# Reshaping a minibinder for a Streptomyces SH3 domain-containing protein

Our target is an SH3 domain-containing protein from Streptomyces: MRMFRKIAVAGTAAAVSTVLFAGTALAAPSYAEGLVVSSSGVKVRANATTTSRVVGSLGPWEKVRLSCQVQAKWVEGNNIWYRLHGQPGWVSARYVHNYTVVEWC

We start from this minibinder: QLTEEEERKQFRKWIKKLEKKDPAFAKFAKKHPEDLEKIFRNVRENRQKPRLYNGNGPGPYFVPFRLPDLER

Every structure and binding effect here is predicted by computation, and none is measured at the bench.

## K38R and L52F

We begin with K38R and L52F, which together are expected to help. Binder Lys38 rests against target Tyr99; arginine keeps that contact and adds a salt bridge to target Glu33, a plausible source of the gain. Neither residue at 52 makes steady contact, but the binder shifts, bringing its Phe65 onto target Val37. This becomes the running best.

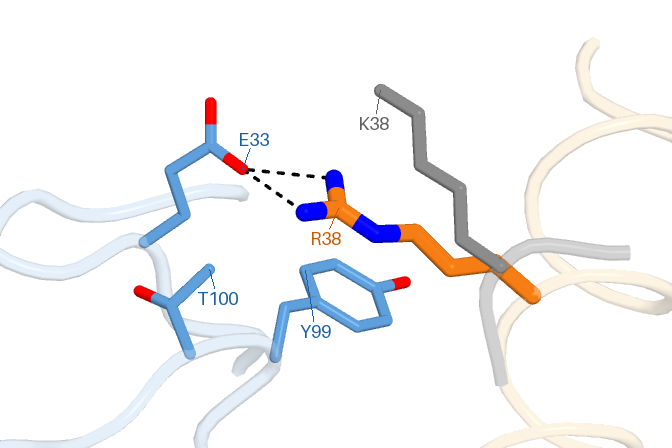
K38R, with the old side chain gray, the new one orange, and target Glu33, Tyr99 and Thr100 blue. The close-ups each come from a single predicted structure, whose polar contacts are dashed; the discussion ignores those that don't recur across predictions.

## L18F, F25Y and R66Y

Adding L18F, F25Y and R66Y is expected to hurt badly. Binder Leu18 and Phe25 lie against target Trp61, while Arg66 has no steady partner. Bulkier replacements might crowd the tryptophan, but the variant cannot be placed reliably.

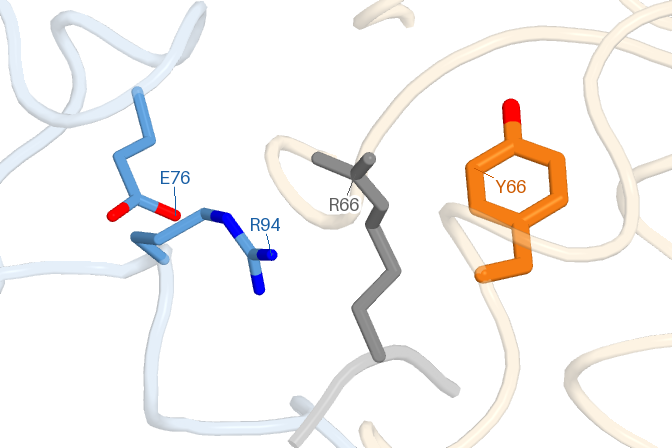
R66Y laid onto the earlier pose, beside target Glu76 and Arg94.

## A24L, N42S and N46Q

Next, A24L, N42S and N46Q are expected to help. Leucine covers target Pro60, which alanine only grazes. Binder Ser42 keeps asparagine's hydrogen bond to target His97 and now leans on Tyr99, while the longer Gln46 gains a hydrogen bond to target Asn98. Any of these could contribute, and we carry all three forward.

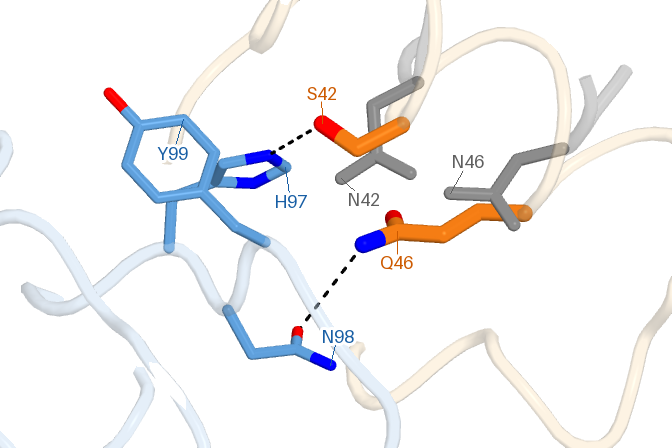
N42S and N46Q with target His97, Asn98 and Tyr99.

## L18M, R66A and E71Y

L18M, R66A and E71Y are expected to help further. By now binder Leu18 has lost touch with target Trp61, and flexible methionine restores the contact. Alanine removes a positive charge near target Arg94, probably easing repulsion, while position 71 stays unengaged. Binder Asp22 also switches its hydrogen bond from target Ser39 to Trp61. All three changes join the running best.

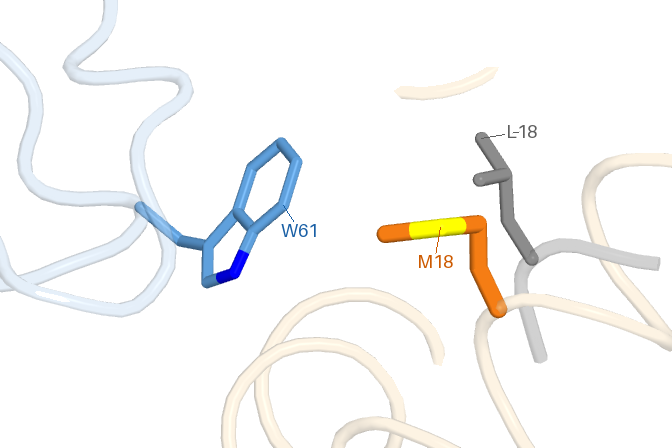
L18M beside target Trp61.

## I39L and P68E

With I39L and P68E, the expected effect is to hurt. Binder Ile39 sits against target Leu35 and Tyr99; leucine trades Leu35 for His97, and binder Phe62 loses its packing as the complex shifts. Position 68 has no steady contact either way, so the altered branching at 39 is the likelier cause.

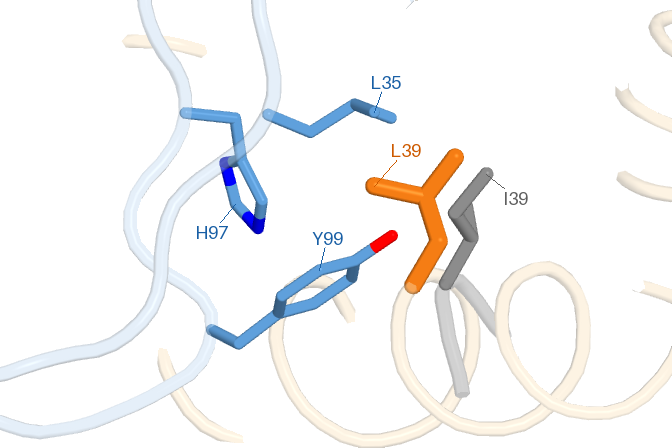
I39L among target Leu35, His97 and Tyr99.

## L24H, F62R and F65K

Now take L24H, F62R and F65K, which are expected to hurt. His24 still meets target Pro60, and position 65 remains unengaged. But binder Phe62 nestles among target Val37, Trp61 and His97, whereas arginine finds no steady partner. That largely nonpolar patch probably suits a charge poorly.

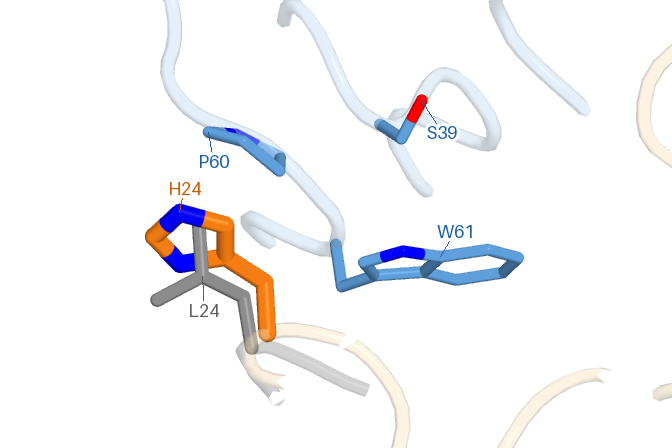
L24H near target Ser39, Pro60 and Trp61.

## P58I, Y61V and F62E

Combining P58I, Y61V and F62E is expected to hurt. Binder Pro58 lies on target Val96 and His97, and binder Tyr61 leans on target Arg94 while hydrogen bonding to the Glu76 backbone. Those contacts go, along with Phe62's, and the replacements only skim the surface.

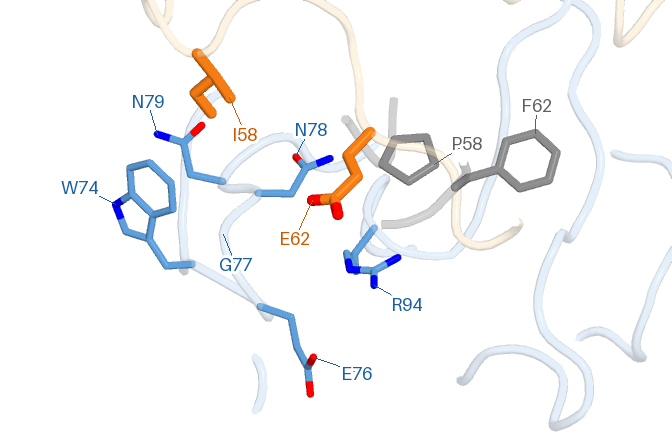
P58I and F62E near target Trp74, Gly77 and Arg94, with the old binder laid onto the new pose.

## I39L, F52Y and F62Y

I39L, F52Y and F62Y are expected to hurt as well. Leu39 again exchanges target Leu35 for His97, and Tyr52 loses a faint touch on target Val101. Tyr62 only brushes the target, so its hydroxyl may fit poorly, although the earlier I39L variant loses this packing even with phenylalanine.

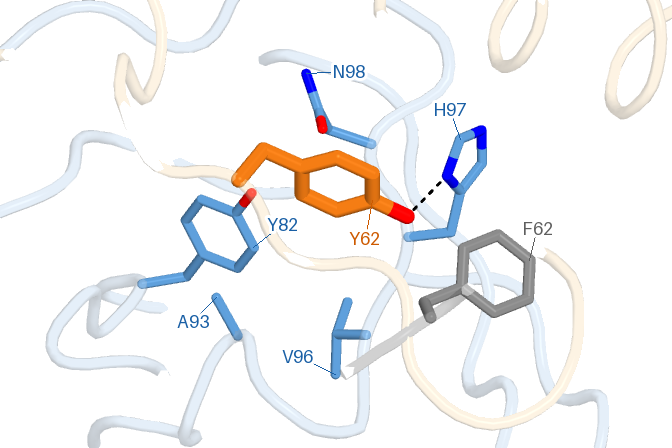
F62Y near target Tyr82, Ala93 and His97, with the old binder laid onto the new pose.

## R38F, F52T and P58V

What about R38F, F52T and P58V? They are expected to hurt substantially. Phe38 keeps target Tyr99 but cannot form a salt bridge with Glu33, and neither Thr52 nor Val58 holds a contact. The binder sits differently altogether, so blame is hard to assign.

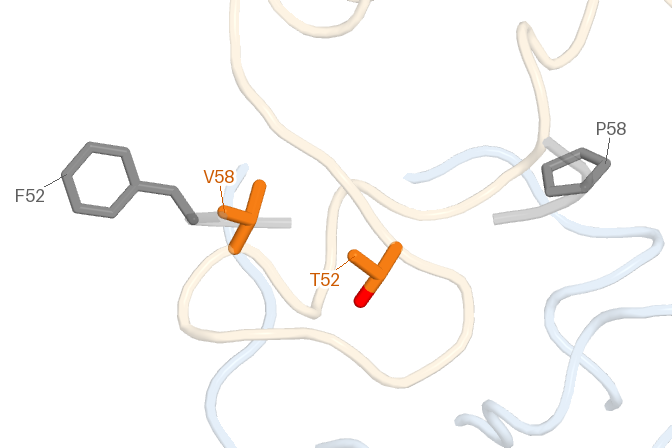
P58V and F52T, with the old binder laid onto the new pose and no target residue close enough to draw.

## F25V, R38F and N56W

Together, F25V, R38F and N56W are expected to hurt severely. No dependable complex emerges. We can only infer the cost of removing the ring against target Trp61, the charge facing Glu33 and the amide bonded to Gln69.

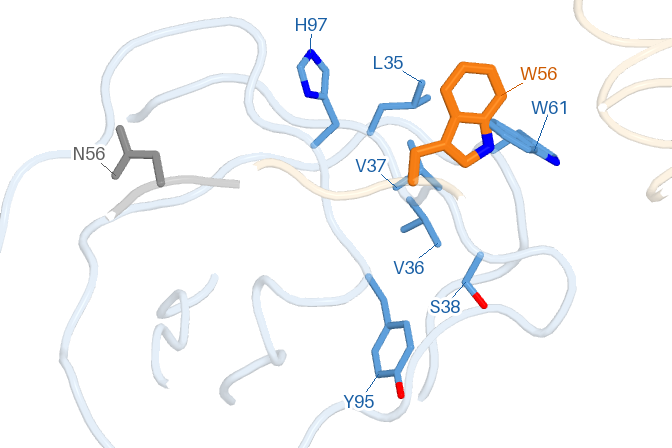
N56W laid onto the earlier pose, near target Val37, Trp61 and His97.

## I39L and G57Q

Pairing I39L with G57Q is expected to hurt greatly. Binder Gly57 hydrogen bonds through its backbone to target Asn78, Tyr82 and Asn98. Glutamine loses these bonds, the binder repositions, and Leu39 merely grazes target Leu35. The loop may need glycine's small size or backbone freedom.

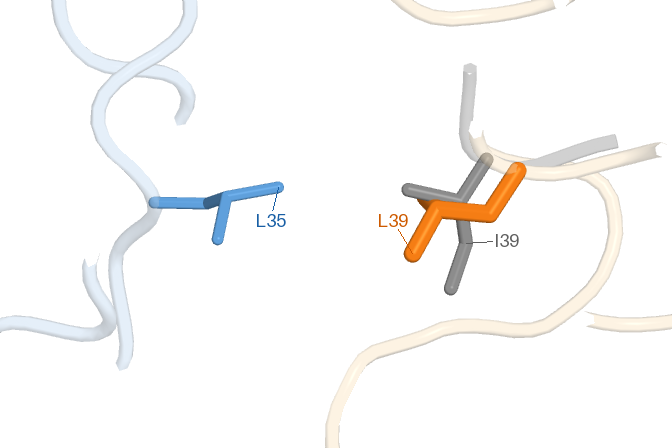
I39L beside target Leu35, with the old binder laid onto the new pose.

## R38A, F52E and F62N

R38A, F52E and F62N are expected to make little difference, so the running best stands. Ala38 keeps target Tyr99 but loses the salt bridge, and Glu52 has no steady contact. Asn62 swaps phenylalanine's packing for hydrogen bonds to target Asn78, Ala93, Val96, His97 and Asn98, mostly involving backbone atoms. That network may offset the losses.

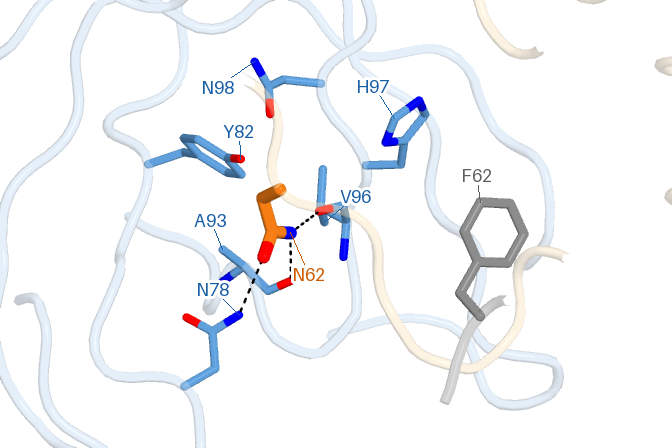
F62N near target Asn78, Ala93, Val96 and His97, with the old binder laid onto the new pose.

## F25I and S42K

We turn to F25I and S42K, expected to hurt sharply. Isoleucine removes an aromatic partner of target Trp61, and lysine may be too long for serine's place beside target His97 and Tyr99. Without a trustworthy structure, both explanations are tentative.

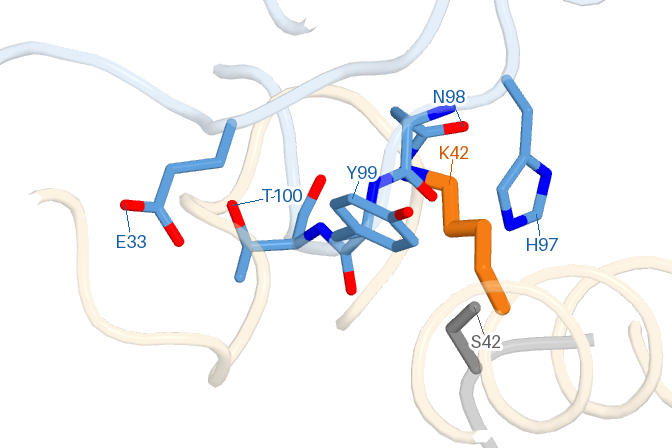
S42K laid onto the earlier pose, near target His97, Asn98 and Tyr99.

## F28L, I39K and F62Y

F28L, I39K and F62Y are also expected to hurt considerably. Binder Phe28 spans target Leu35 and Trp61, and binder Ile39 and Phe62 each share one of those partners. A smaller side chain, a charge and a hydroxyl could disrupt this cluster, though the variant's placement is unresolved.

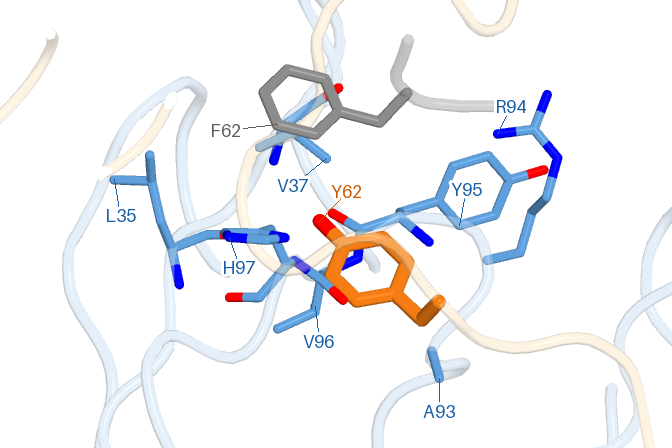
F62Y laid onto the earlier pose, near target Leu35, Val37 and His97.

## M18G, F25W and G57A

Introducing M18G, F25W and G57A is expected to hurt a great deal. Binder Trp25 still meets target Trp61, but Gly18 does not, and glycine may also loosen the first helix. At 57, even alanine loses the backbone hydrogen bonds, again suggesting little room for a side chain.

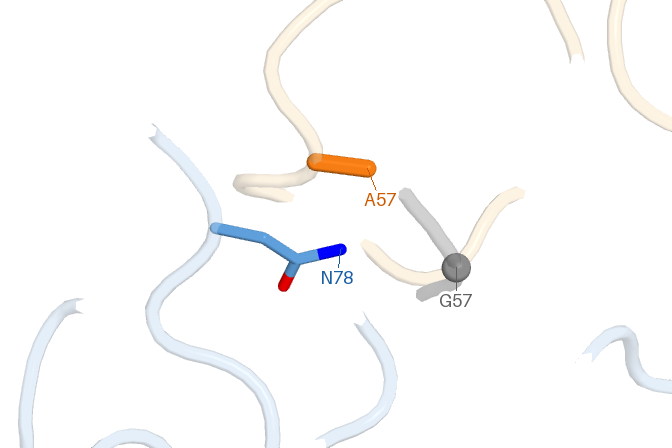
G57A beside target Asn78, with the old binder laid onto the new pose.

## R38K and S42N

R38K and S42N restore two starting residues and are expected to hurt heavily. Lys38 touches target Tyr99 without bridging to Glu33. Asn42 still bonds to target His97, but binder Gln46 loses target Asn98, and binder Ile39 loses target Leu35. Since the Ala38 variant holds level without the bridge, these wider losses probably matter too.

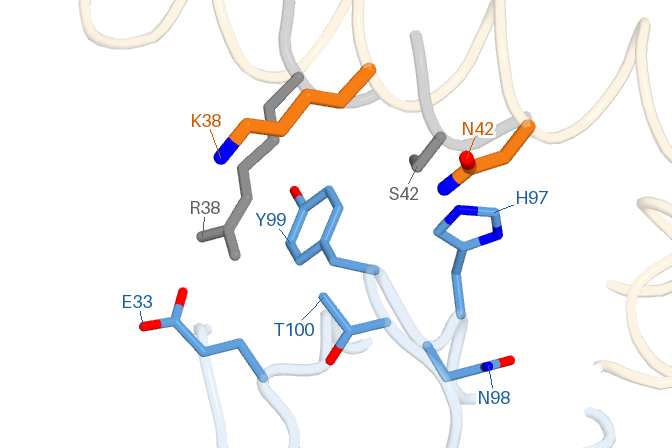
S42N and R38K with target Glu33, His97, Asn98 and Tyr99.

## F25Y, E34Q and P58F

Consider F25Y, E34Q and P58F, which are expected to hurt badly. Tyr25 stays on target Trp61, and Gln34 gives up only a glancing contact with target Lys63. Phe58, however, occupies target Val37, Trp61 and His97, apparently displacing binder Phe62, while binder Tyr61 leaves target Arg94.

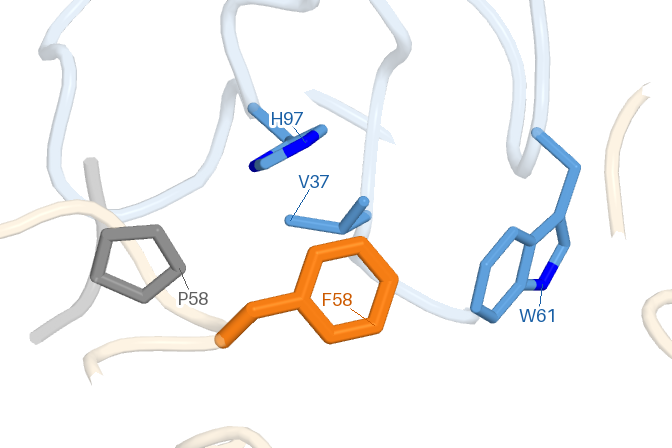
P58F among target Val37, Trp61 and His97, with the old binder laid onto the new pose.

## E5A, N56Q and P58A

From E5A, N56Q and P58A we expect essentially no effect, and they are not kept. Position 5 is unengaged, Gln56 moves from target Gln69 and Asn98 to Asn78, and Ala58 touches only lightly. New contacts may compensate: binder Asn54 meets target Ile80, and binder Gly59 and Pro60 engage target Arg94.

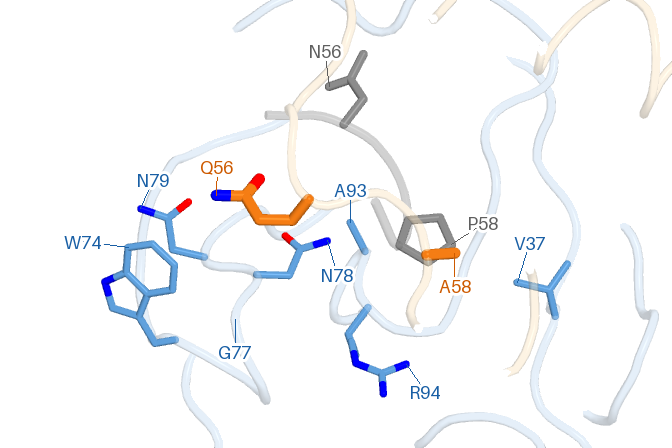
N56Q and P58A near target Val37, Asn78 and Arg94, with the old binder laid onto the new pose.

## What this target wants

The overall best is the fourth variant, carrying L18M, A24L, K38R, N42S, N46Q, L52F, R66A and E71Y. It is predicted to bind far better than the start: QLTEEEERKQFRKWIKKMEKKDPLFAKFAKKHPEDLERIFRSVREQRQKPRFYNGNGPGPYFVPFALPDLYR

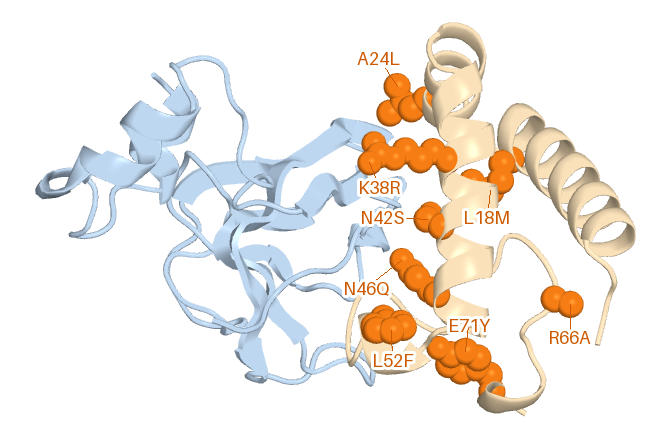
The final complex, with the target pale blue, the binder pale orange and side chains that differ from the start as orange spheres.

The predictions favor a nonpolar cover for target Leu35, Pro60 and Trp61, supplied by binder Met18, Leu24, Phe25, Phe28 and Ile39. Alongside it, they favor complementary charges, with binder Asp35 facing target Lys63 and binder Arg38 facing target Glu33. A small Ser42 and a longer Gln46 provide hydrogen bonds to target His97 and Asn98.

In the binder's loop, they favor glycine at 57, tyrosine at 61 and phenylalanine at 62, with asparagine a possible alternative there. Position 56 appears to accept either amide, and 58 proline or alanine.

Because the changes come in groups, the warnings are inferences. The predictions disfavor replacing binder Phe25, Ile39 or Gly57, adding bulk at 42 or 58, putting a charge at 62, and placing a positive side chain near target Arg94.